The target was a CENP-V/GFA domain-containing protein from Pseudomonadota.

Target sequence: MSAGAEGGCTCGQVRYRLLDDPIVVHCCHCRWCQRESGSAFALNAVIEADRVELIGESAPERIDTPSLKADFIRVGTLDDPDICPPDVHVFTESKQPWVMLSESAERFEQFYSGKDVTRIYGENGAARWRILRGR

Starting minibinder sequence: NSREVKYFLIELALGDDPDSPESKLARELMREADRSPDAEAAILQFFPAIAGSPDVAAAMRELLERIRRR

Structure prediction before any mutation:
Amino acid sequence: MSAGAEGGCTCGQVRYRLLDDPIVVHCCHCRWCQRESGSAFALNAVIEADRVELIGESAPERIDTPSLKADFIRVGTLDDPDICPPDVHVFTESKQPWVMLSESAERFEQFYSGKDVTRIYGENGAARWRILRGR
Amino acid sequence: NSREVKYFLIELALGDDPDSPESKLARELMREADRSPDAEAAILQFFPAIAGSPDVAAAMRELLERIRRR
Repeated sequence: MSAGAEGGCTCGQVRYRLLDDPIVVHCCHCRWCQRESGSAFALNAVIEADRVELIGESAPERIDTPSLKADFIRVGTLDDPDICPPDVHVFTESKQPWVMLSESAERFEQFYSGKDVTRIYGENGAARWRILRGR
Repeated sequence: NSREVKYFLIELALGDDPDSPESKLARELMREADRSPDAEAAILQFFPAIAGSPDVAAAMRELLERIRRR
């Protein structure tokens, strides 16, 4: 349960509180995400922007596309990041070889498709995702 | 912004019909970006043309062909 969880940057200018669980937590191993994050992978919690309360002077980084009004919370900015383990690993064909995944972890060599969404996100998460996309 | 472009492709890849041209091409573009910084740069450079196109699949197909011709 992530509702009430807080996070932010080291400097304190970005502070936020999650008002609900994320829709999904992605761990992406692609080289684009590695380069953008400067790490072995990018770990992001996807949540509707209106389910994140802004506490500090600045908002966390937001993603606006023509159809998405979402916050993509970098899990490492949570005060307790262990509450958001990945639901799915993508682009594992590009995973750095020393990163170890559990044998039971849901994983894809490249990416998953819409047919996998309900299984990965759960019924409630999938419904939230459809509303967020505007269908 | 780079993350907005990435999640635009993810949204298309996760469309209701995984066999649609948009979904397939989005996944192919993500694969190319994974394999090449030059492909990533091309996707970022041409994203406004793709997002503003009346035929997103055709725009993505053309970009993918340009990436692969290199």

All structures and binding outcomes described here were computed, not measured.

Trial 1 introduced p.Lys6Leu, p.Pro18Leu and p.Asp34Lys into the binder. Predicted binding by this variant trailed far behind that of the starting design, which was kept. Lys6 had formed a salt bridge with the target's Glu36, and Asp34 had hydrogen-bonded to the target's Ser94 and Arg31 backbone; Pro18 was peripheral. The variant could not be placed reliably on the target, so its contacts were unknown, but neither Leu6 nor Lys34 could have reproduced the old chemistry.

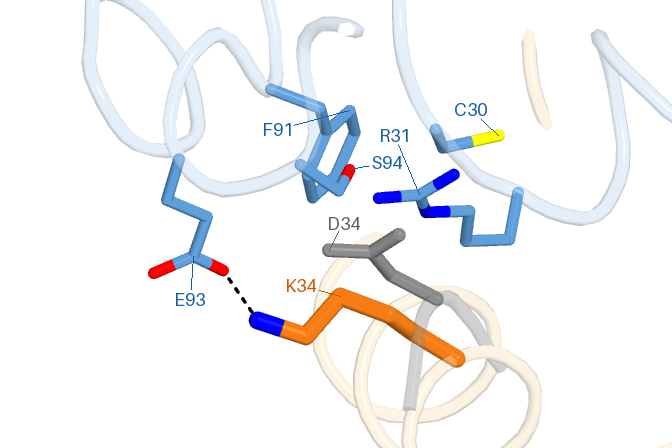
Binder mutation p.Asp34Lys (old side chain gray, new orange) with target residues Cys30, Arg31, Phe91, Glu93 and Ser94 (blue). The close-ups each come from a single predicted structure, whose polar contacts are dashed; only those that persist from model to model count as bonds in the text.

Trial 2 combined p.Leu14Val, p.Pro18Phe and p.Leu44Trp. With these present, the binder's predicted hold loosened, and the starting design stayed. In the first helix, the shorter Val14 kept the target's Phe111, Tyr112 and Trp129 but lost Ser113. Phe18 reached the target's Gly114, while Trp44 gave up the contact that leucine had made with the target's Trp32. Poorer packing at either 14 or 44 could have been responsible.

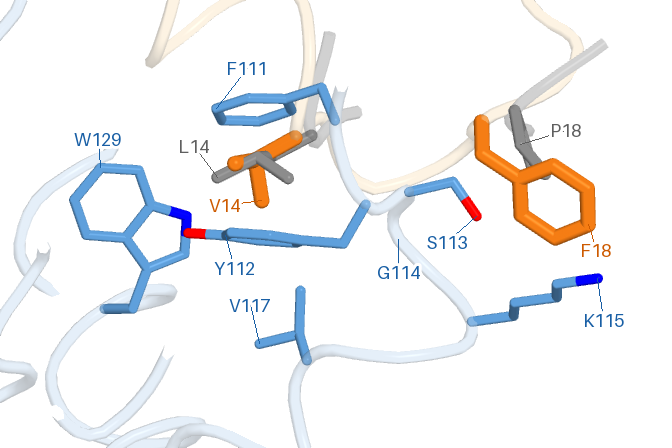
Mutations p.Leu14Val and p.Pro18Phe with target residues including Phe111, Tyr112, Ser113, Gly114 and Trp129.

Trial 3 evaluated p.Arg3Glu, p.Leu12Tyr and p.Gly15Glu. The result was a tighter predicted binder than the starting design and became the best design so far. Arg3 had made a salt bridge with the target's Glu61 and several other contacts, but sat near the like-charged Arg74. Glu3 lay against the target's Phe72, with an unfavorable neighbor of its own in Glu36. Glu15, in a loop, gained a salt bridge to the target's Arg135, and Tyr12 made no lasting contact. The new bridge was a plausible contributor, though it was not isolated.

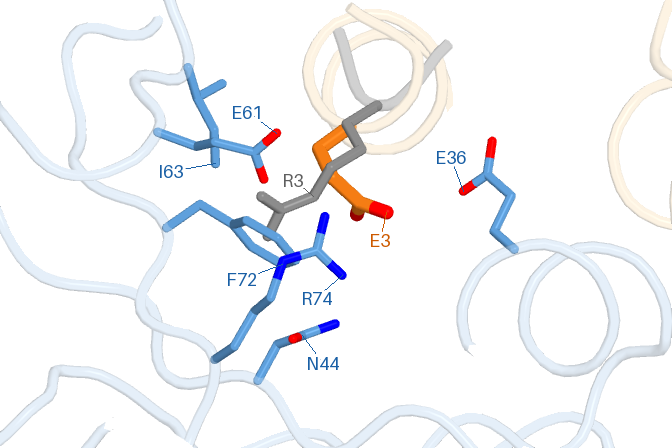
Mutation p.Arg3Glu with target residues Glu36, Asn44, Glu61, Ile63, Phe72 and Arg74.

After p.Asn1Tyr, p.Glu15His and p.Glu40Met in trial 4, the binder was predicted to hold on far more loosely than the best design so far, and the mutations were dropped. His15 lost the salt bridge to the target's Arg135. Met40, in the third helix, still rested on the target's Trp32 but lost the bridge to Arg35. Tyr1 lost a hydrogen bond to the target's Arg62 backbone. Leaving two arginines without these partners probably contributed.

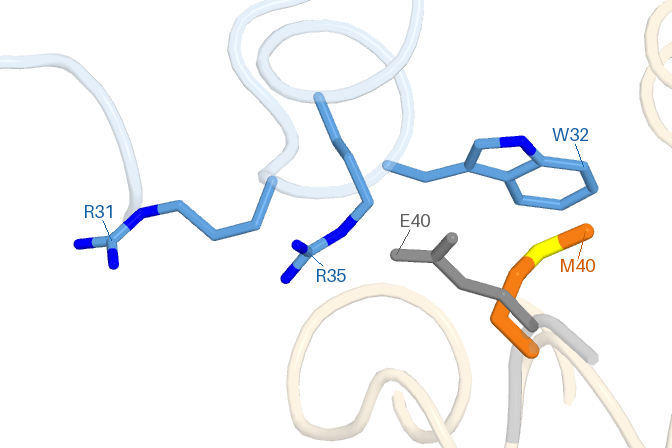
Mutation p.Glu40Met with target residues Arg31, Trp32 and Arg35.

Trial 5 made p.Asp34Asn alone. Predicted binding resembled that of the best design so far, which was retained. In the second helix, Asn34 preserved aspartate's packing against the target's Cys30 and Phe91 and its hydrogen bonds to Ser94 and the Arg31 backbone. It also replaced a like-charge approach to the target's Glu93 with a hydrogen bond. Shape and hydrogen bonding apparently mattered more here than charge.

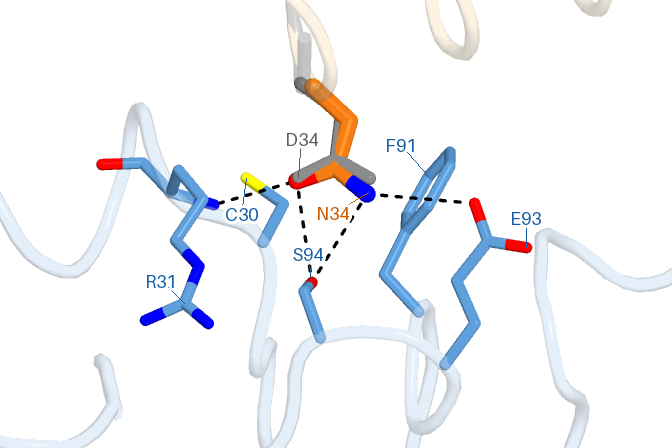
Mutation p.Asp34Asn with target residues Cys30, Arg31, Phe91, Glu93 and Ser94.

Trial 6 brought in p.Glu4Leu, p.Glu40His and p.Ile43Pro. Under these mutations the modelled hold weakened, so none was kept. Glu4 had touched the target's Ile63 and hydrogen-bonded to the Asp64 backbone, whereas Leu4 found no stable partner. His40 kept the target's Trp32 but not the bridge to Arg35. Ile43 had only grazed the target, but a proline there may have strained the third helix.

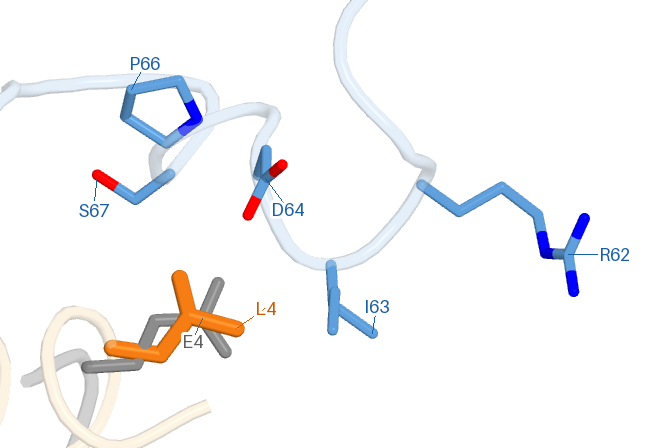
Mutation p.Glu4Leu with target residues Arg62, Ile63, Asp64, Pro66 and Ser67.

Trial 7 tested p.Asn1His, p.Phe8Tyr and p.Glu40Ile. The product was a looser predicted binder than the best design so far and was set aside. Tyr8 gained packing against the target's Thr65 and Pro66, but His1 lost the bond to the Arg62 backbone. Ile40 again covered the target's Trp32 while offering nothing to Arg35, suggesting that this position benefited from a polar tip.

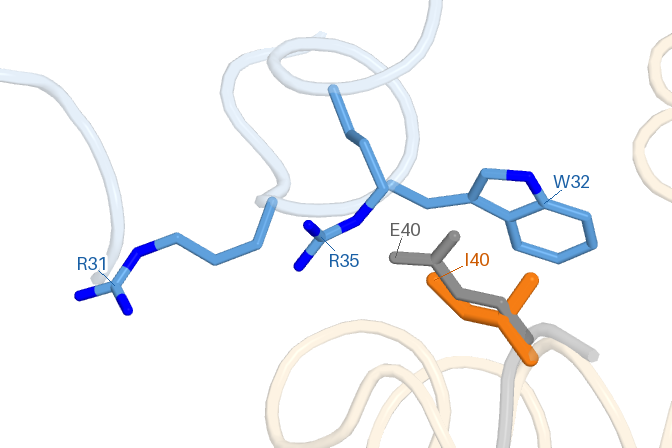
Mutation p.Glu40Ile with target residues Arg31, Trp32 and Arg35.

After p.Ser2Ile, p.Glu4Ala, p.Tyr12Asn and p.Pro18Thr in trial 8, the modelled binder held on less tightly than the best design so far, which remained in place. Ile2 traded serine's hydrogen bond to the target's Glu36 for packing against Glu36 and Trp32. Ala4 lost the bond to the target's Asp64 backbone, while positions 12 and 18 stayed essentially out of contact. The lost hydrogen bonds were possible causes, but could not be separated.

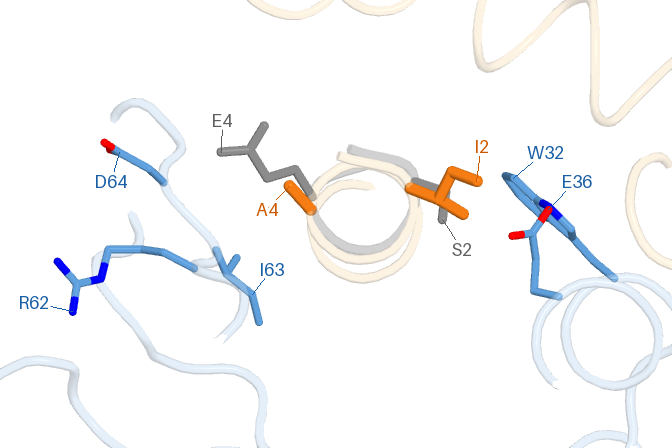
Mutations p.Glu4Ala and p.Ser2Ile with target residues Trp32, Glu36, Arg62, Ile63 and Asp64.

Trial 9 combined p.Lys6Met, p.Arg31Lys and p.Ala33Leu. Computed binding fell far short of that of the best design so far, and the variant was discarded. Met6 lost both lysine's packing on the target's Trp32 and its salt bridge to Glu36. Lys31 still touched the target's Gln110, without arginine's hydrogen bond. Leu33 stayed against the target's Trp32, where its added bulk may have been hard to accommodate.

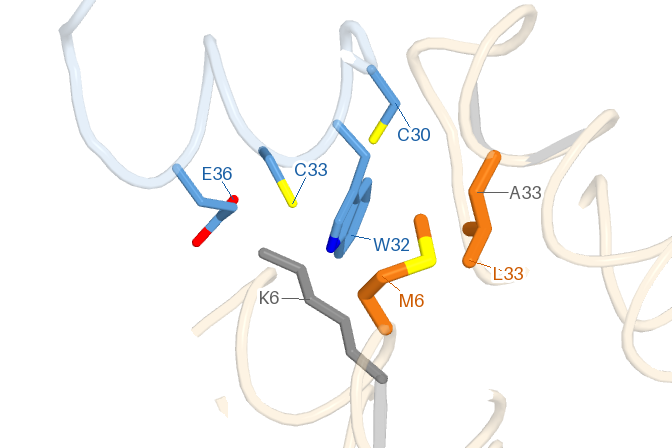
Mutations p.Lys6Met and p.Ala33Leu with target residues Cys30, Trp32, Cys33 and Glu36.

Trial 10 made p.Asp55Asn. With it present, the predicted hold stayed about the same, and the mutation was not adopted. Neither side chain at this loop position made lasting contact with the target, consistent with its charge mattering little.

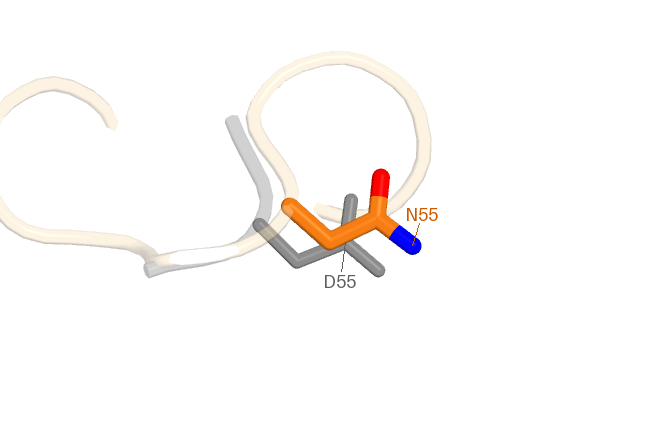
Mutation p.Asp55Asn, with no target residue near enough to be drawn.

Trial 11 evaluated p.Ala33Val alone. It gave a far looser predicted binder than the best design so far and was not kept. Ala33, in the second helix, had fitted against the target's Trp32. Valine lost that contact despite being larger, and contacts shifted as far away as the binder's Glu3 and Glu4. The likely reading was that the site had room for little more than a methyl group, which also fitted the earlier leucine variant.

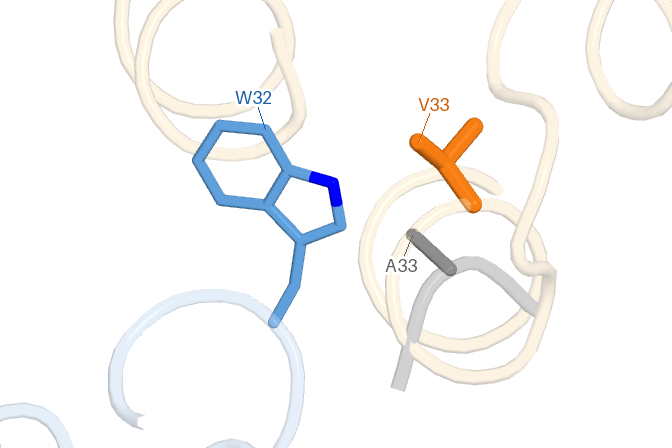
Mutation p.Ala33Val with target residue Trp32.

After p.Glu3Lys, p.Arg27Lys, p.Arg31Lys and p.Asp34Arg in trial 12, the predicted grip was far weaker than that of the best design so far, and all were dropped. Lys3 formed a salt bridge with the target's Glu61 but approached Arg74. Lys27 hydrogen-bonded to the target's Ser113, while Lys31 hardly reached Gln110. Arg34 bridged to the target's Glu93 but lost the bonds to Ser94 and the Arg31 backbone. The new charge pairs apparently could not compensate for the lost close fit.

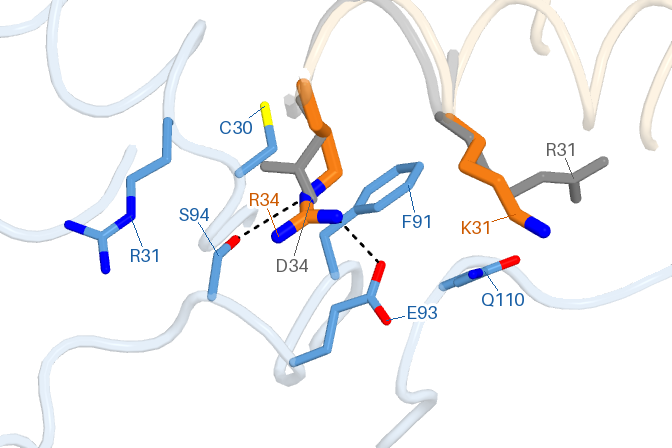
Mutations p.Asp34Arg and p.Arg31Lys with target residues including Arg31, Phe91, Glu93, Ser94 and Gln110.

Trial 13 introduced p.Glu4Met, p.Leu14Met and p.Glu40Asp. Predicted binding lagged far behind that of the best design so far, which stood. Met4 only brushed the target. Met14 kept the target's three nearby aromatic residues but lost Ser113, Val117 and a backbone hydrogen bond with Arg133. Asp40 preserved the contacts with the target's Trp32 and Arg35. As with valine, the losses at position 14 hinted that leucine's shape suited this patch.

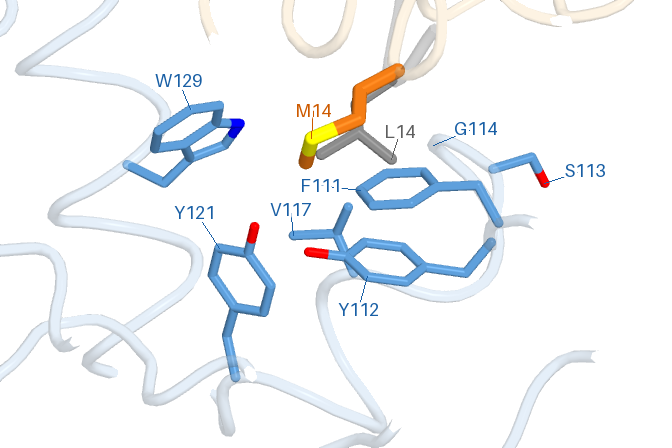
Mutation p.Leu14Met with target residues including Phe111, Tyr112, Ser113, Val117 and Trp129.

Trial 14 made p.Lys6Pro, p.Pro18Glu, p.Asp34Glu and p.Glu40Ile. With these in place, the computed hold loosened greatly, and none was carried forward. Pro6 lost the bridge to the target's Glu36 and may have distorted the first helix. The longer Glu34 kept its bond to the target's Ser94 but not to the Arg31 backbone. Ile40 lost the bridge to the target's Arg35, and Glu18 remained marginal. Any of these losses could have contributed.

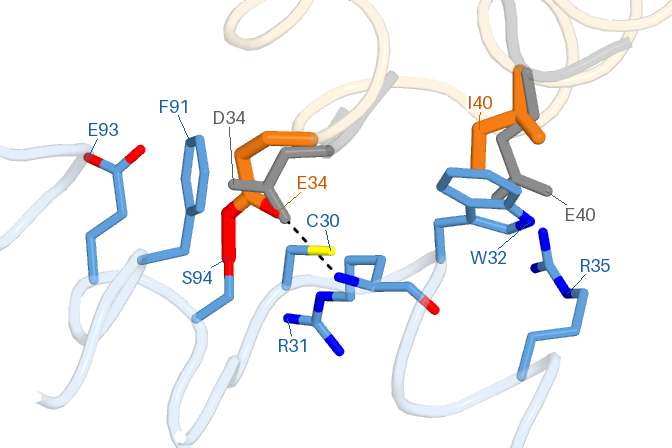
Mutations p.Asp34Glu and p.Glu40Ile with target residues including Arg31, Trp32, Arg35, Phe91 and Ser94.

Trial 15 evaluated p.Arg31Ile alone. The resulting binder was predicted to be tighter and became the best design so far. Ile31 gave up arginine's hydrogen bond to the target's Gln110 but kept the packing, and the binder's Glu11 gained a salt bridge to the target's Arg135. The hydrogen bond was thus dispensable. A compact nonpolar side chain may have suited the site, though the local contacts did not fully explain the gain.

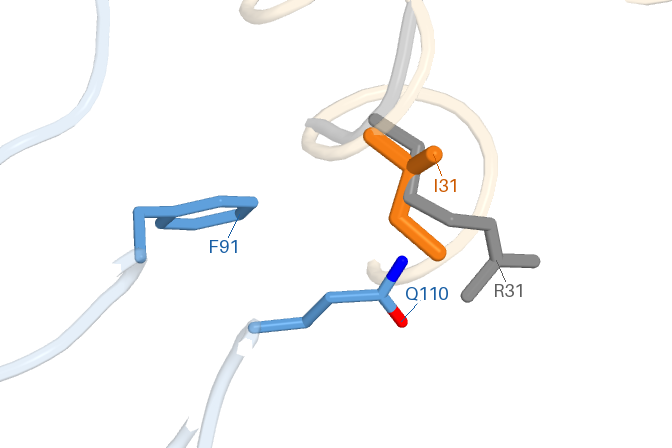
Mutation p.Arg31Ile with target residues Phe91 and Gln110.

After p.Asn1Gly, p.Tyr7Phe, p.Ile10Met and p.Glu40Gln in trial 16, the binder was predicted to hold on more tightly than the best design so far, and replaced it. Tyr7 had hydrogen-bonded to the target's His26 and packed against Val46, Ile63 and Phe72. Without the hydroxyl, Phe7 settled among the target's Ile63, Leu68, Ala70, Phe72, Trp129 and Leu132. Met10 exchanged the target's Phe111 for His26 and Trp129. Gln40 kept the target's Trp32 and hydrogen-bonded to Arg35. Broader hydrophobic packing was a plausible cause, though no mutation was isolated. The hydrogen bonds from binder positions 1 and 4 disappeared, so neither seemed essential.

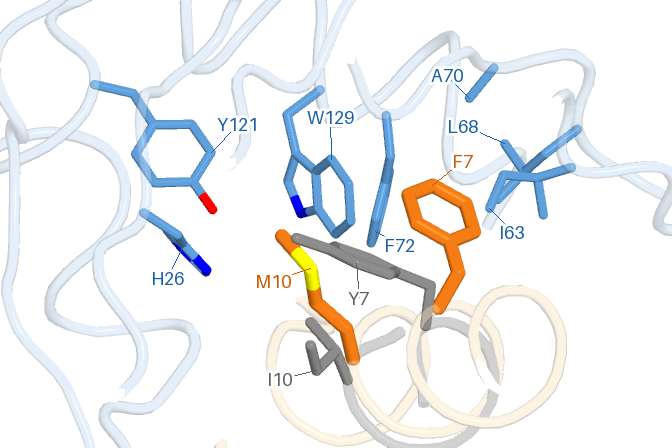
Mutations p.Tyr7Phe and p.Ile10Met with target residues including His26, Ile63, Leu68, Ala70, Phe72 and Trp129.

Trial 17 combined p.Glu4Arg, p.Lys6Leu and p.Phe7Asp. Predicted binding trailed that of the best design so far, which was kept. Position 4 went from slight contact to none. Leu6 retained the target's Trp32 but lost the bridge to Glu36. Asp7 touched only the target's Leu68 and Phe72, and placing a charge among nonpolar side chains was probably costly.

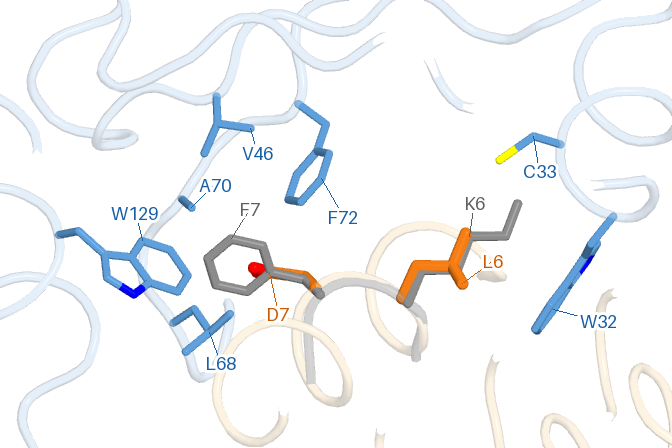
Mutations p.Phe7Asp and p.Lys6Leu with target residues including Trp32, Leu68, Ala70, Phe72 and Trp129.

The best design overall came from trial 16 and carried the mutations of trials 3, 15 and 16. Its interface was modelled with confidence, and its predicted binding far surpassed that of the starting design.

Final sequence: GSEEVKFFLMEYALEDDPDSPESKLARELMIEADRSPDAQAAILQFFPAIAGSPDVAAAMRELLERIRRR

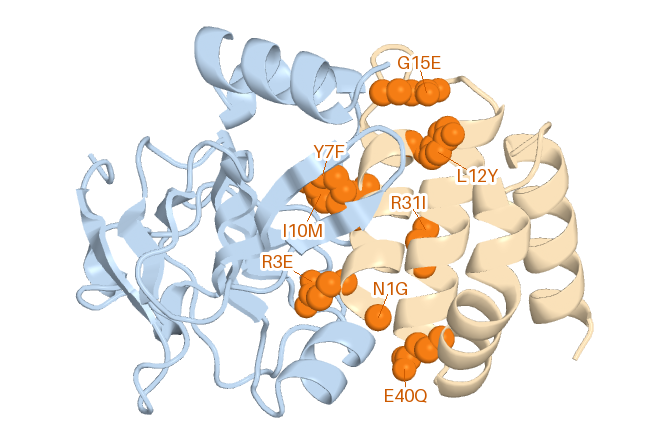
The final complex, with the target pale blue, the binder pale orange and side chains differing from the start as orange spheres.

The predictions favored a nonpolar face on the binder's first helix: Phe7 in the target's pocket around Phe72, Met10 against His26 and Trp129, and Leu14 across Phe111, Tyr112 and Trp129. On the second helix, they favored Met30 and Ile31 against the target's Phe91, and a short hydrogen-bonding Asp or Asn at 34. The target's Trp32 was surrounded by binder positions 2, 6, 33, 40 and 44, with alanine preferred at 33.

Around these patches, the favored design paired Lys6 with the target's Glu36, Gln40 with Arg35, and the acidic Glu3, Glu11 and Asp16 with Arg74, Arg135 and the Arg130/Arg133 pair, respectively.

The clearest thing to avoid, by these predictions, was extra bulk at position 33. Variants also fared worse when they removed Lys6, replaced Leu14, lengthened residue 34, charged residue 7, put a nonpolar residue at 40 or placed proline within a helix, although each of those changes was seen only alongside others.